Antibody Fv variants against the MSP domain of D2007.2

The binder covers a patch of strands and adjoining loops on the MSP domain of D2007.2, an uncharacterized Caenorhabditis elegans protein. VH mainly meets loops bearing acidic side chains, while VL lies mostly across the strands. All structures here are computed, so read every effect on binding as a prediction rather than a measurement.

Target sequence: GVTVIPRVARFSIEGGLSTHTLMNHSDNRIAVKITCSDNNMYRVTPVYATVEPGQSLPLHIARITSDLIKRDRLCVNILEADGNKEAREIFKKNANTRAPASINMALEA

Starting Fv: VH: QVQLVQSGAEVKKPGASVKVSCKASGYTFTDYGLNWMRQAPGQGLEWMGWIFVARRKAKYADKFQGRVTFTLDTSISTAYMELSRLRSDDTAVYYCARQVKSNGVIDYWGQGTLVTVSS VL: DVVMTQSPLSLPVTLGQPASISCRSSQSNKILLELKPYHWYLQKPGQSPQLLIYKVSNRASGVPDRFSGSGSGTDFTLKISRVEAEDVGVYYCMQNLLPPFTFGQGTKLEIK

Co-folded model of the target and the binder:
């Protein structure tokens, strides 16, 4: 399967970066799209990626300076990637035809 | 309508302290942060620090650390900036400005307070 | 500390003509740049600064649509499609990603 470690991103109210690793333990190439509950408060990089079998992908999350405390999340959306197509293209072509698997990550300040 | 009204101009001698007030109206004081900036005559803008009103947590620019203190009186929706051990190069217009929590934007500024430091 | 560098520092413009002001951030971390923490302020003569554009391209409430902002990465531009007399003043770009928050040197726009 696919795992993300750590699953929780913790920030001070001064903002900053949190670093995570997505690992593809499956036998298949995957396409990843990462969405966020609040794109004013947080940004994730990359938003789209492909990950070869047995490989990993660093995820970086940035938070603005703010003392607004609320629950937020990232959703890591996963599709099997056929061929050599890029992740954005795979998700665009399958937007209404394939339900991706998902992993939720908590964003905490 | 959002307003930040600052105290009047001050003339101080080197070595003294000054306390500038900033009274907020037209919004819920504790829902926003405040930043303090200054502008020396004919010069650009310089950030002094911020205070998160609800949490009473302040951050000061390294240049002012040890000389500046931000305080609050939430019962009258007023913030204060106190700068100690004044020197002539502290002569400037001092501004308070509101910071939106949801996106970090500094949107409304007070009218400014001229502080003149001279012997 | 992030240095914000404006160009030009002096901008004489004929009424009704366009104006453009550039700002460059010394921020090297491409991940943090995705937060788009860059804003534009106008300080009219004798007044305090007022917000014009926030987060690169969003006009603040009450700002005329002749003002626009754009940019990517470390390079940002403020444009005025047709300069009016009321646009005179000093324009500042600003970053508020991480403390200390910093401003550009200012661009003085004046009518020639």

Numbering is sequential along each chain. Binder residues are marked VH or VL, and unmarked numbered residues belong to the target. Each trial is compared with the parent sequence, meaning the best design so far.

Trial 1, VH K101R/VL I31V, is predicted to boost binding greatly, and both mutations enter the parent sequence. The arginine keeps the lysine's salt bridge to Asp67, backbone hydrogen bond to Ser66 and packing against Leu68. With more hydrogen-bond donors, it also engages the Asp67 backbone. The smaller valine still touches Leu17, Thr45 and His60. The added bond may help, but neither mutation is tested alone.

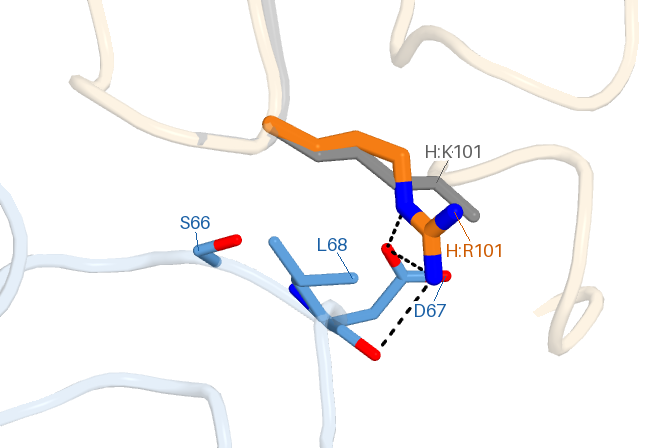
VH K101R beside Ser66, Asp67 and Leu68, with the old side chain gray, the new one orange and target residues blue. These views use one predicted model apiece and draw its polar contacts as dashes; only those that persist from model to model count as bonds in the text.

In trial 2, VH F52Y comes out slightly behind in the prediction and is dropped. Either ring rests on Thr65, Ser66 and Asp67, and tyrosine adds a hydrogen bond to the Thr65 backbone. However, VH Arg55 loses a backbone bond to Asp67, and two VL lysines now sit near the positive Arg43, which may outweigh the gain.

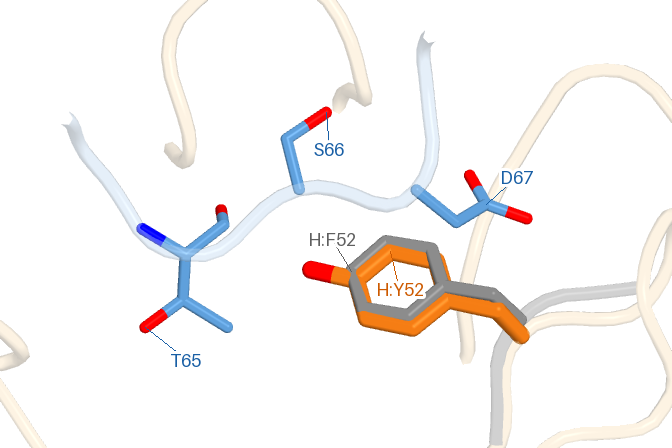
VH F52Y with target Thr65, Ser66 and Asp67.

Trial 3, VL V31L, leaves predicted binding about the same, so valine stays. Leucine gives up Leu17, keeps Thr45 and His60, and extends to Arg43, Val44, Ile61 and Ala62. Lost VH contacts with Glu14, Asn40 and Asp67 may offset this wider coverage.

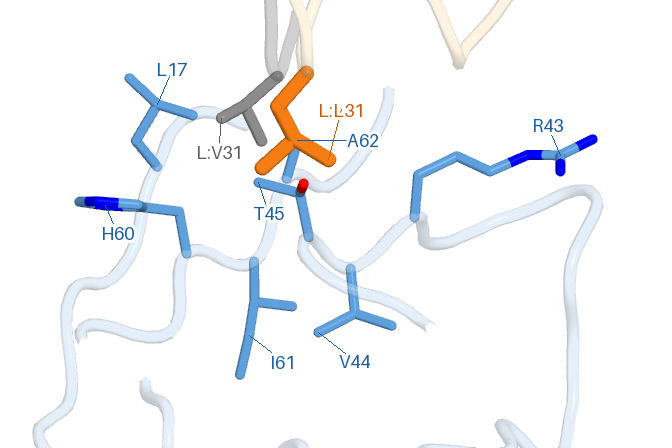
VL V31L among target Leu17, Arg43, Thr45, His60 and Ala62.

VL L97I, in trial 4, is favored by the calculation and carried forward. The residue retains its backbone hydrogen bond to Thr65 and adds one between the two main chains. VL Val31 shifts toward Arg43 and Val44, leaving Leu17 to VL Asn29. Since the new bond uses backbone atoms, the beta-branched isoleucine probably acts through loop shape.

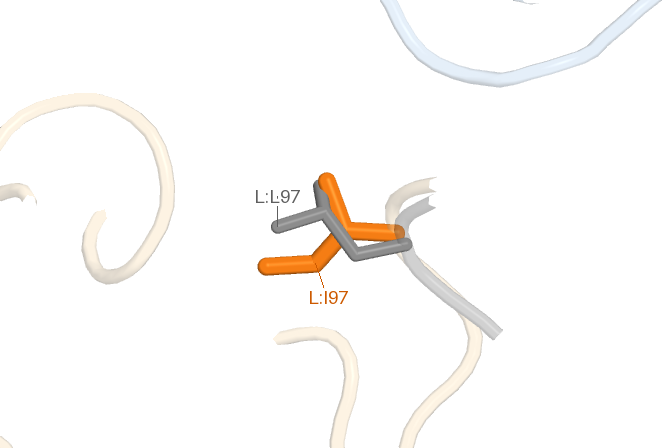
Close-up of VL L97I, with no target residue near enough to draw.

For trial 5, VH K57L, the predicted effect is negative, and lysine is retained. Both side chains lie against Ile13, so leucine finds no new partner despite being more hydrophobic. Several VL contacts rearrange, but they offer no clear explanation.

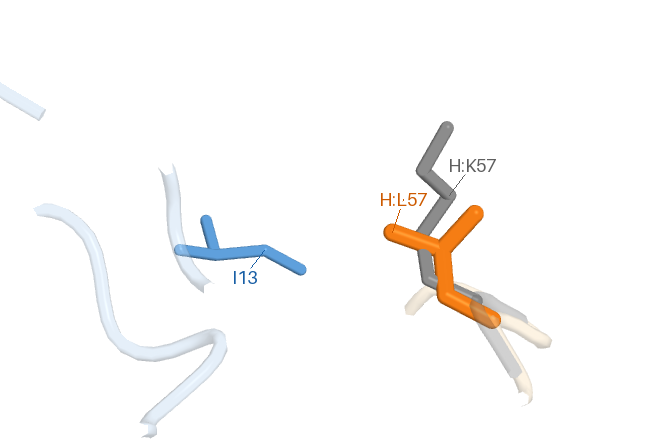
VH K57L next to target Ile13.

Trial 6, VH A54N, is inferior by the score and is set aside. Like alanine, asparagine only grazes Asp67, and its amide gains no hydrogen bond to the target. VL loses packing against Leu17, Arg43 and Val44, though the link to this mutation is unclear.

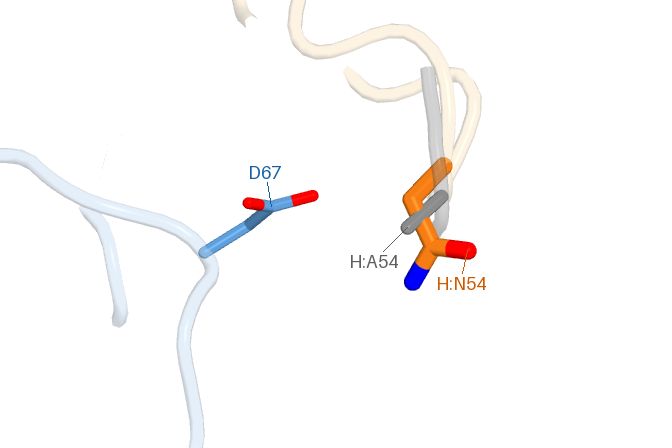
VH A54N near target Asp67.

In trial 7, VL E34W/K55H is predicted to diminish binding, and neither mutation is kept. Tryptophan abandons the glutamate's backbone hydrogen bond and packing with Arg43, instead bonding to and resting on Thr45. Histidine, with less reach than lysine, loses the hydrogen bond to Asn40 and finds no lasting replacement. Either loss could be responsible.

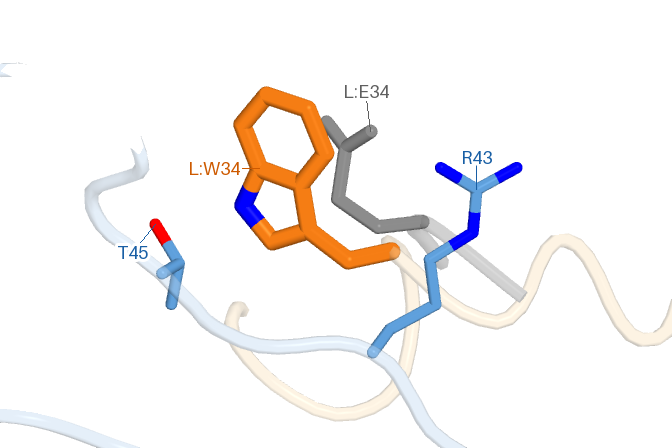
VL E34W with target Arg43 and Thr45.

Trial 8, VH S102I/VL K55S, is disfavored by the calculation and discarded. Isoleucine settles against Leu68, which the original serine only brushes, while the short VL Ser55 no longer reaches Asn40. Both trials that replace VL Lys55 lose this bond and fare worse. That suggests it matters, although each includes a second mutation.

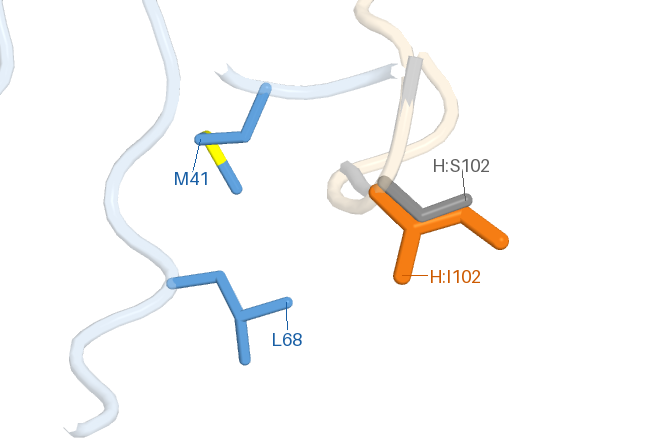
VH S102I beside target Met41 and Leu68.

With VH R55S, trial 9 comes out ahead in the prediction and becomes the parent sequence. Arginine bonds to the Asp67 backbone and stretches to Ile69. Serine gives up both interactions but hydrogen-bonds to the Asp67 side chain, while its own backbone stays bonded to that residue. A short hydroxyl may hold the carboxylate at less cost in flexibility, with VH Arg101 already supplying a positive charge.

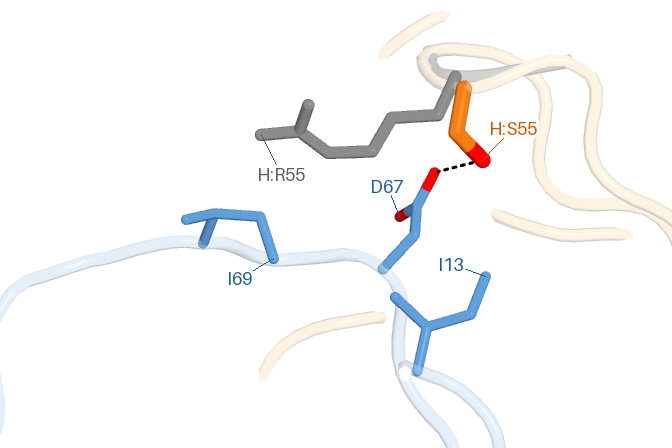
VH R55S with target Ile13, Asp67 and Ile69.

Trial 10, VL E34S, makes little difference to the score and is not adopted. Serine preserves the backbone hydrogen bond and packing with Arg43 but lacks the salt bridge that glutamate forms in the parent sequence. That charge pair therefore seems to contribute little.

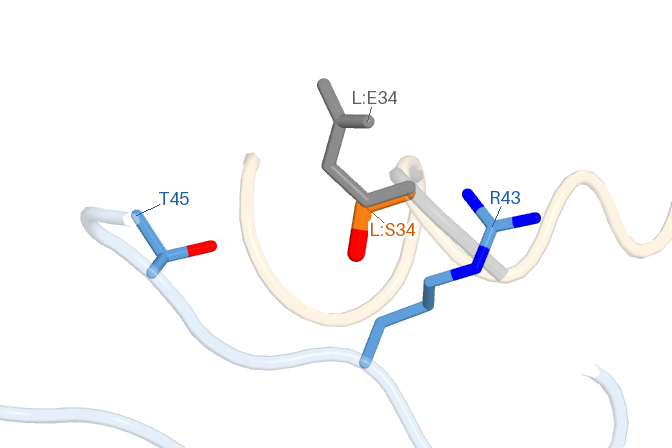
VL E34S near target Arg43 and Thr45.

In trial 11, VL P37L has a positive predicted effect and joins the parent sequence. Proline makes no consistent contact with the target, whereas leucine reaches Ile64, pairing two aliphatic side chains. VH Gln99 also gains a hydrogen bond to the Thr65 backbone. Burial of nonpolar surface is a plausible cause, perhaps helped by releasing proline's backbone constraint.

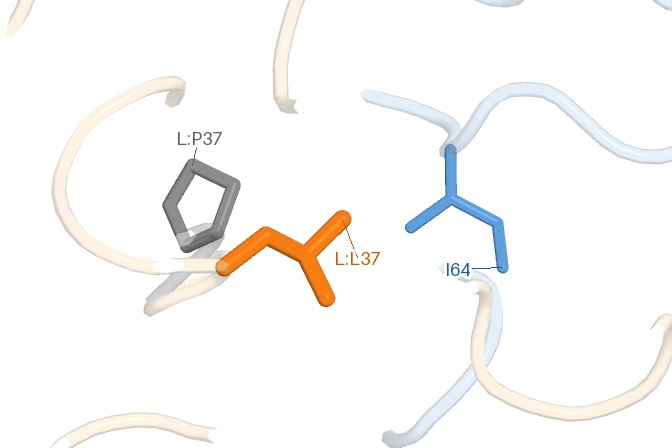
VL P37L beside target Ile64.

Trial 12, VH F52S/N103T, is about level in the prediction, leaving the parent sequence unchanged. Serine trades the ring's packing against Thr65 and Ser66 for a hydrogen bond to Asp67. VH Trp50 leaves Glu14 and picks up Ser66 and Asp67, while VH Ser55 loses its bonds to Asp67. Threonine touches Asn40 just as asparagine does.

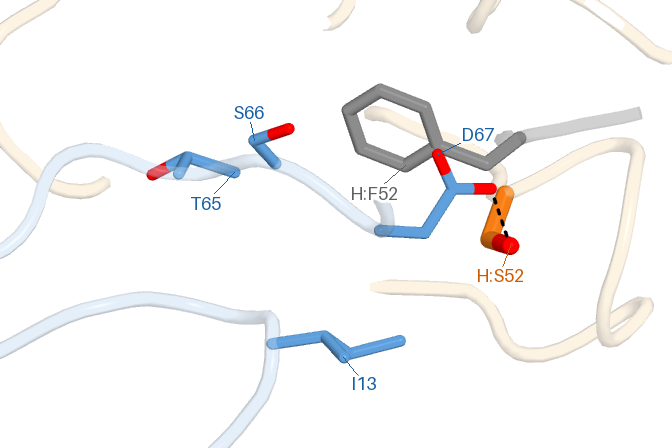
VH F52S with target Ile13, Thr65, Ser66 and Asp67.

Trial 13 takes VH F52S alone, which is also neutral by the calculation and is not kept. Again serine bonds to Asp67, VH Trp50 takes over some of the ring's contacts, and VH Ser55 loses its hydrogen bonds. The loop appears to exchange one grip on Asp67 for a comparable one.

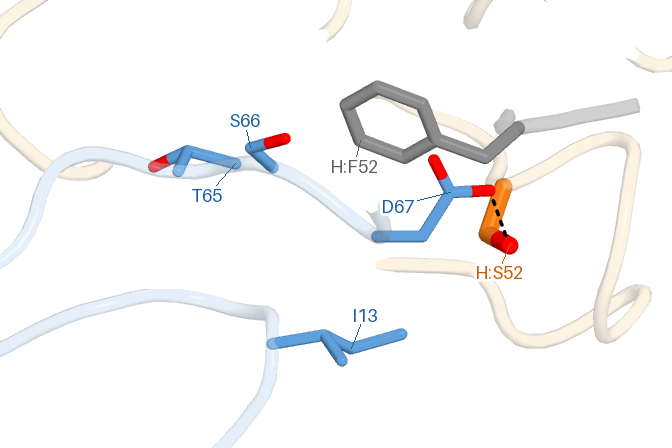
VH F52S near target Ile13 and the Thr65 to Asp67 segment.

For VH F52S/VL L35F, in trial 15, predicted binding is essentially unchanged, and the parent sequence stands. VL Phe35 keeps the leucine's contacts with Tyr42, Arg43, Ala62 and Ile64 and adds Met41 and Arg63; this trial follows the single mutation VH A54K, trial 14, which likewise scores about even and is left out. That lysine only skims Asp67, as alanine does, and forms no salt bridge. Merely placing a positive charge near the aspartate seems insufficient.

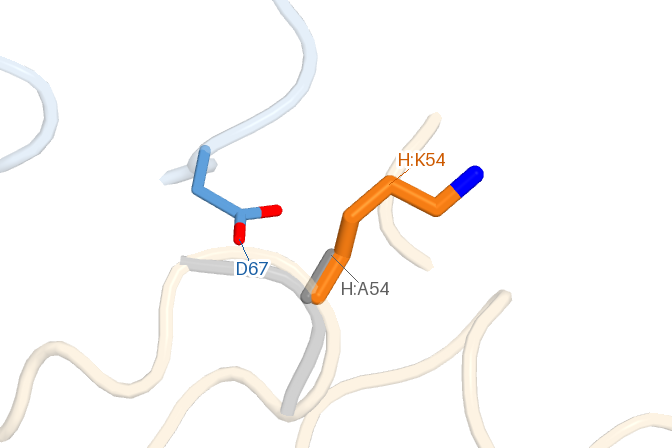
VH A54K near target Asp67.

In the neutral VH F52S/VL L35F pair of trial 15, VH Ser52 again bonds to Asp67, while VH Ser55 loses touch with it. Since VH F52S alone is neutral too, the wider reach of VL Phe35 appears to add little.

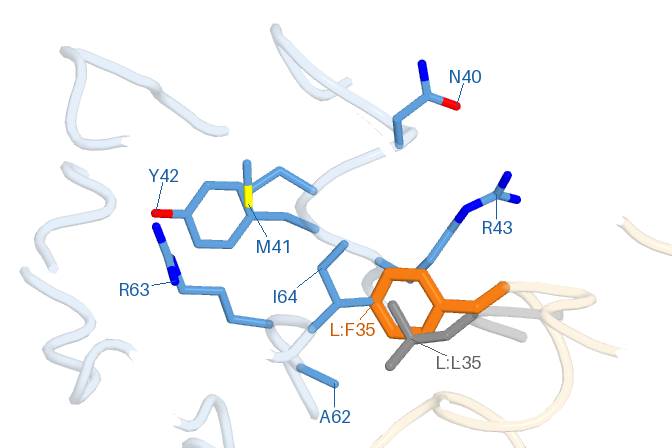
VL L35F among target Met41, Tyr42, Arg43, Ala62, Arg63 and Ile64.

The best design overall is that of trial 11, carrying VH R55S/K101R and VL I31V/P37L/L97I. It is far superior to the start by the score, and its interface is modeled with confidence.

Final Fv: VH: QVQLVQSGAEVKKPGASVKVSCKASGYTFTDYGLNWMRQAPGQGLEWMGWIFVASRKAKYADKFQGRVTFTLDTSISTAYMELSRLRSDDTAVYYCARQVRSNGVIDYWGQGTLVTVSS VL: DVVMTQSPLSLPVTLGQPASISCRSSQSNKVLLELKLYHWYLQKPGQSPQLLIYKVSNRASGVPDRFSGSGSGTDFTLKISRVEAEDVGVYYCMQNILPPFTFGQGTKLEIK

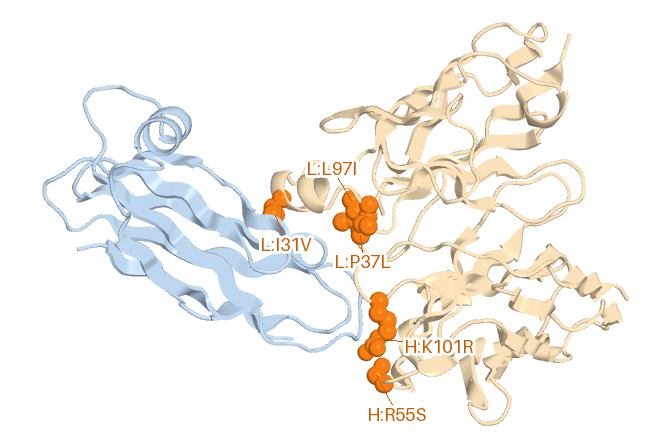
The final complex, with the target pale blue, the binder pale orange and side chains that differ from the start as orange spheres.

The predictions favor a binder that surrounds the Thr65 to Leu68 loop with hydrogen bonds. Asp67 is central, taking a salt bridge from VH Arg101 and a hydroxyl from VH Ser55. Beside them, VH 52 accepts phenylalanine or serine, and VH Lys59 pairs with Glu14. On the VL side, they favor aliphatic residues: valine or leucine at VL 31 over the strands, leucine at VL 37 against Ile64, and isoleucine at VL 97. Leucine suffices at VL 35.

They also favor keeping VH Lys57 by Ile13 and, less certainly, the bonds from VL Lys55 to Asn40 and from the VL 34 backbone to Arg43. They argue against leucine at VH 57, asparagine at VH 54 and, mildly, tyrosine at VH 52. Enlarging side chains that already lie against the strands brings no predicted gain.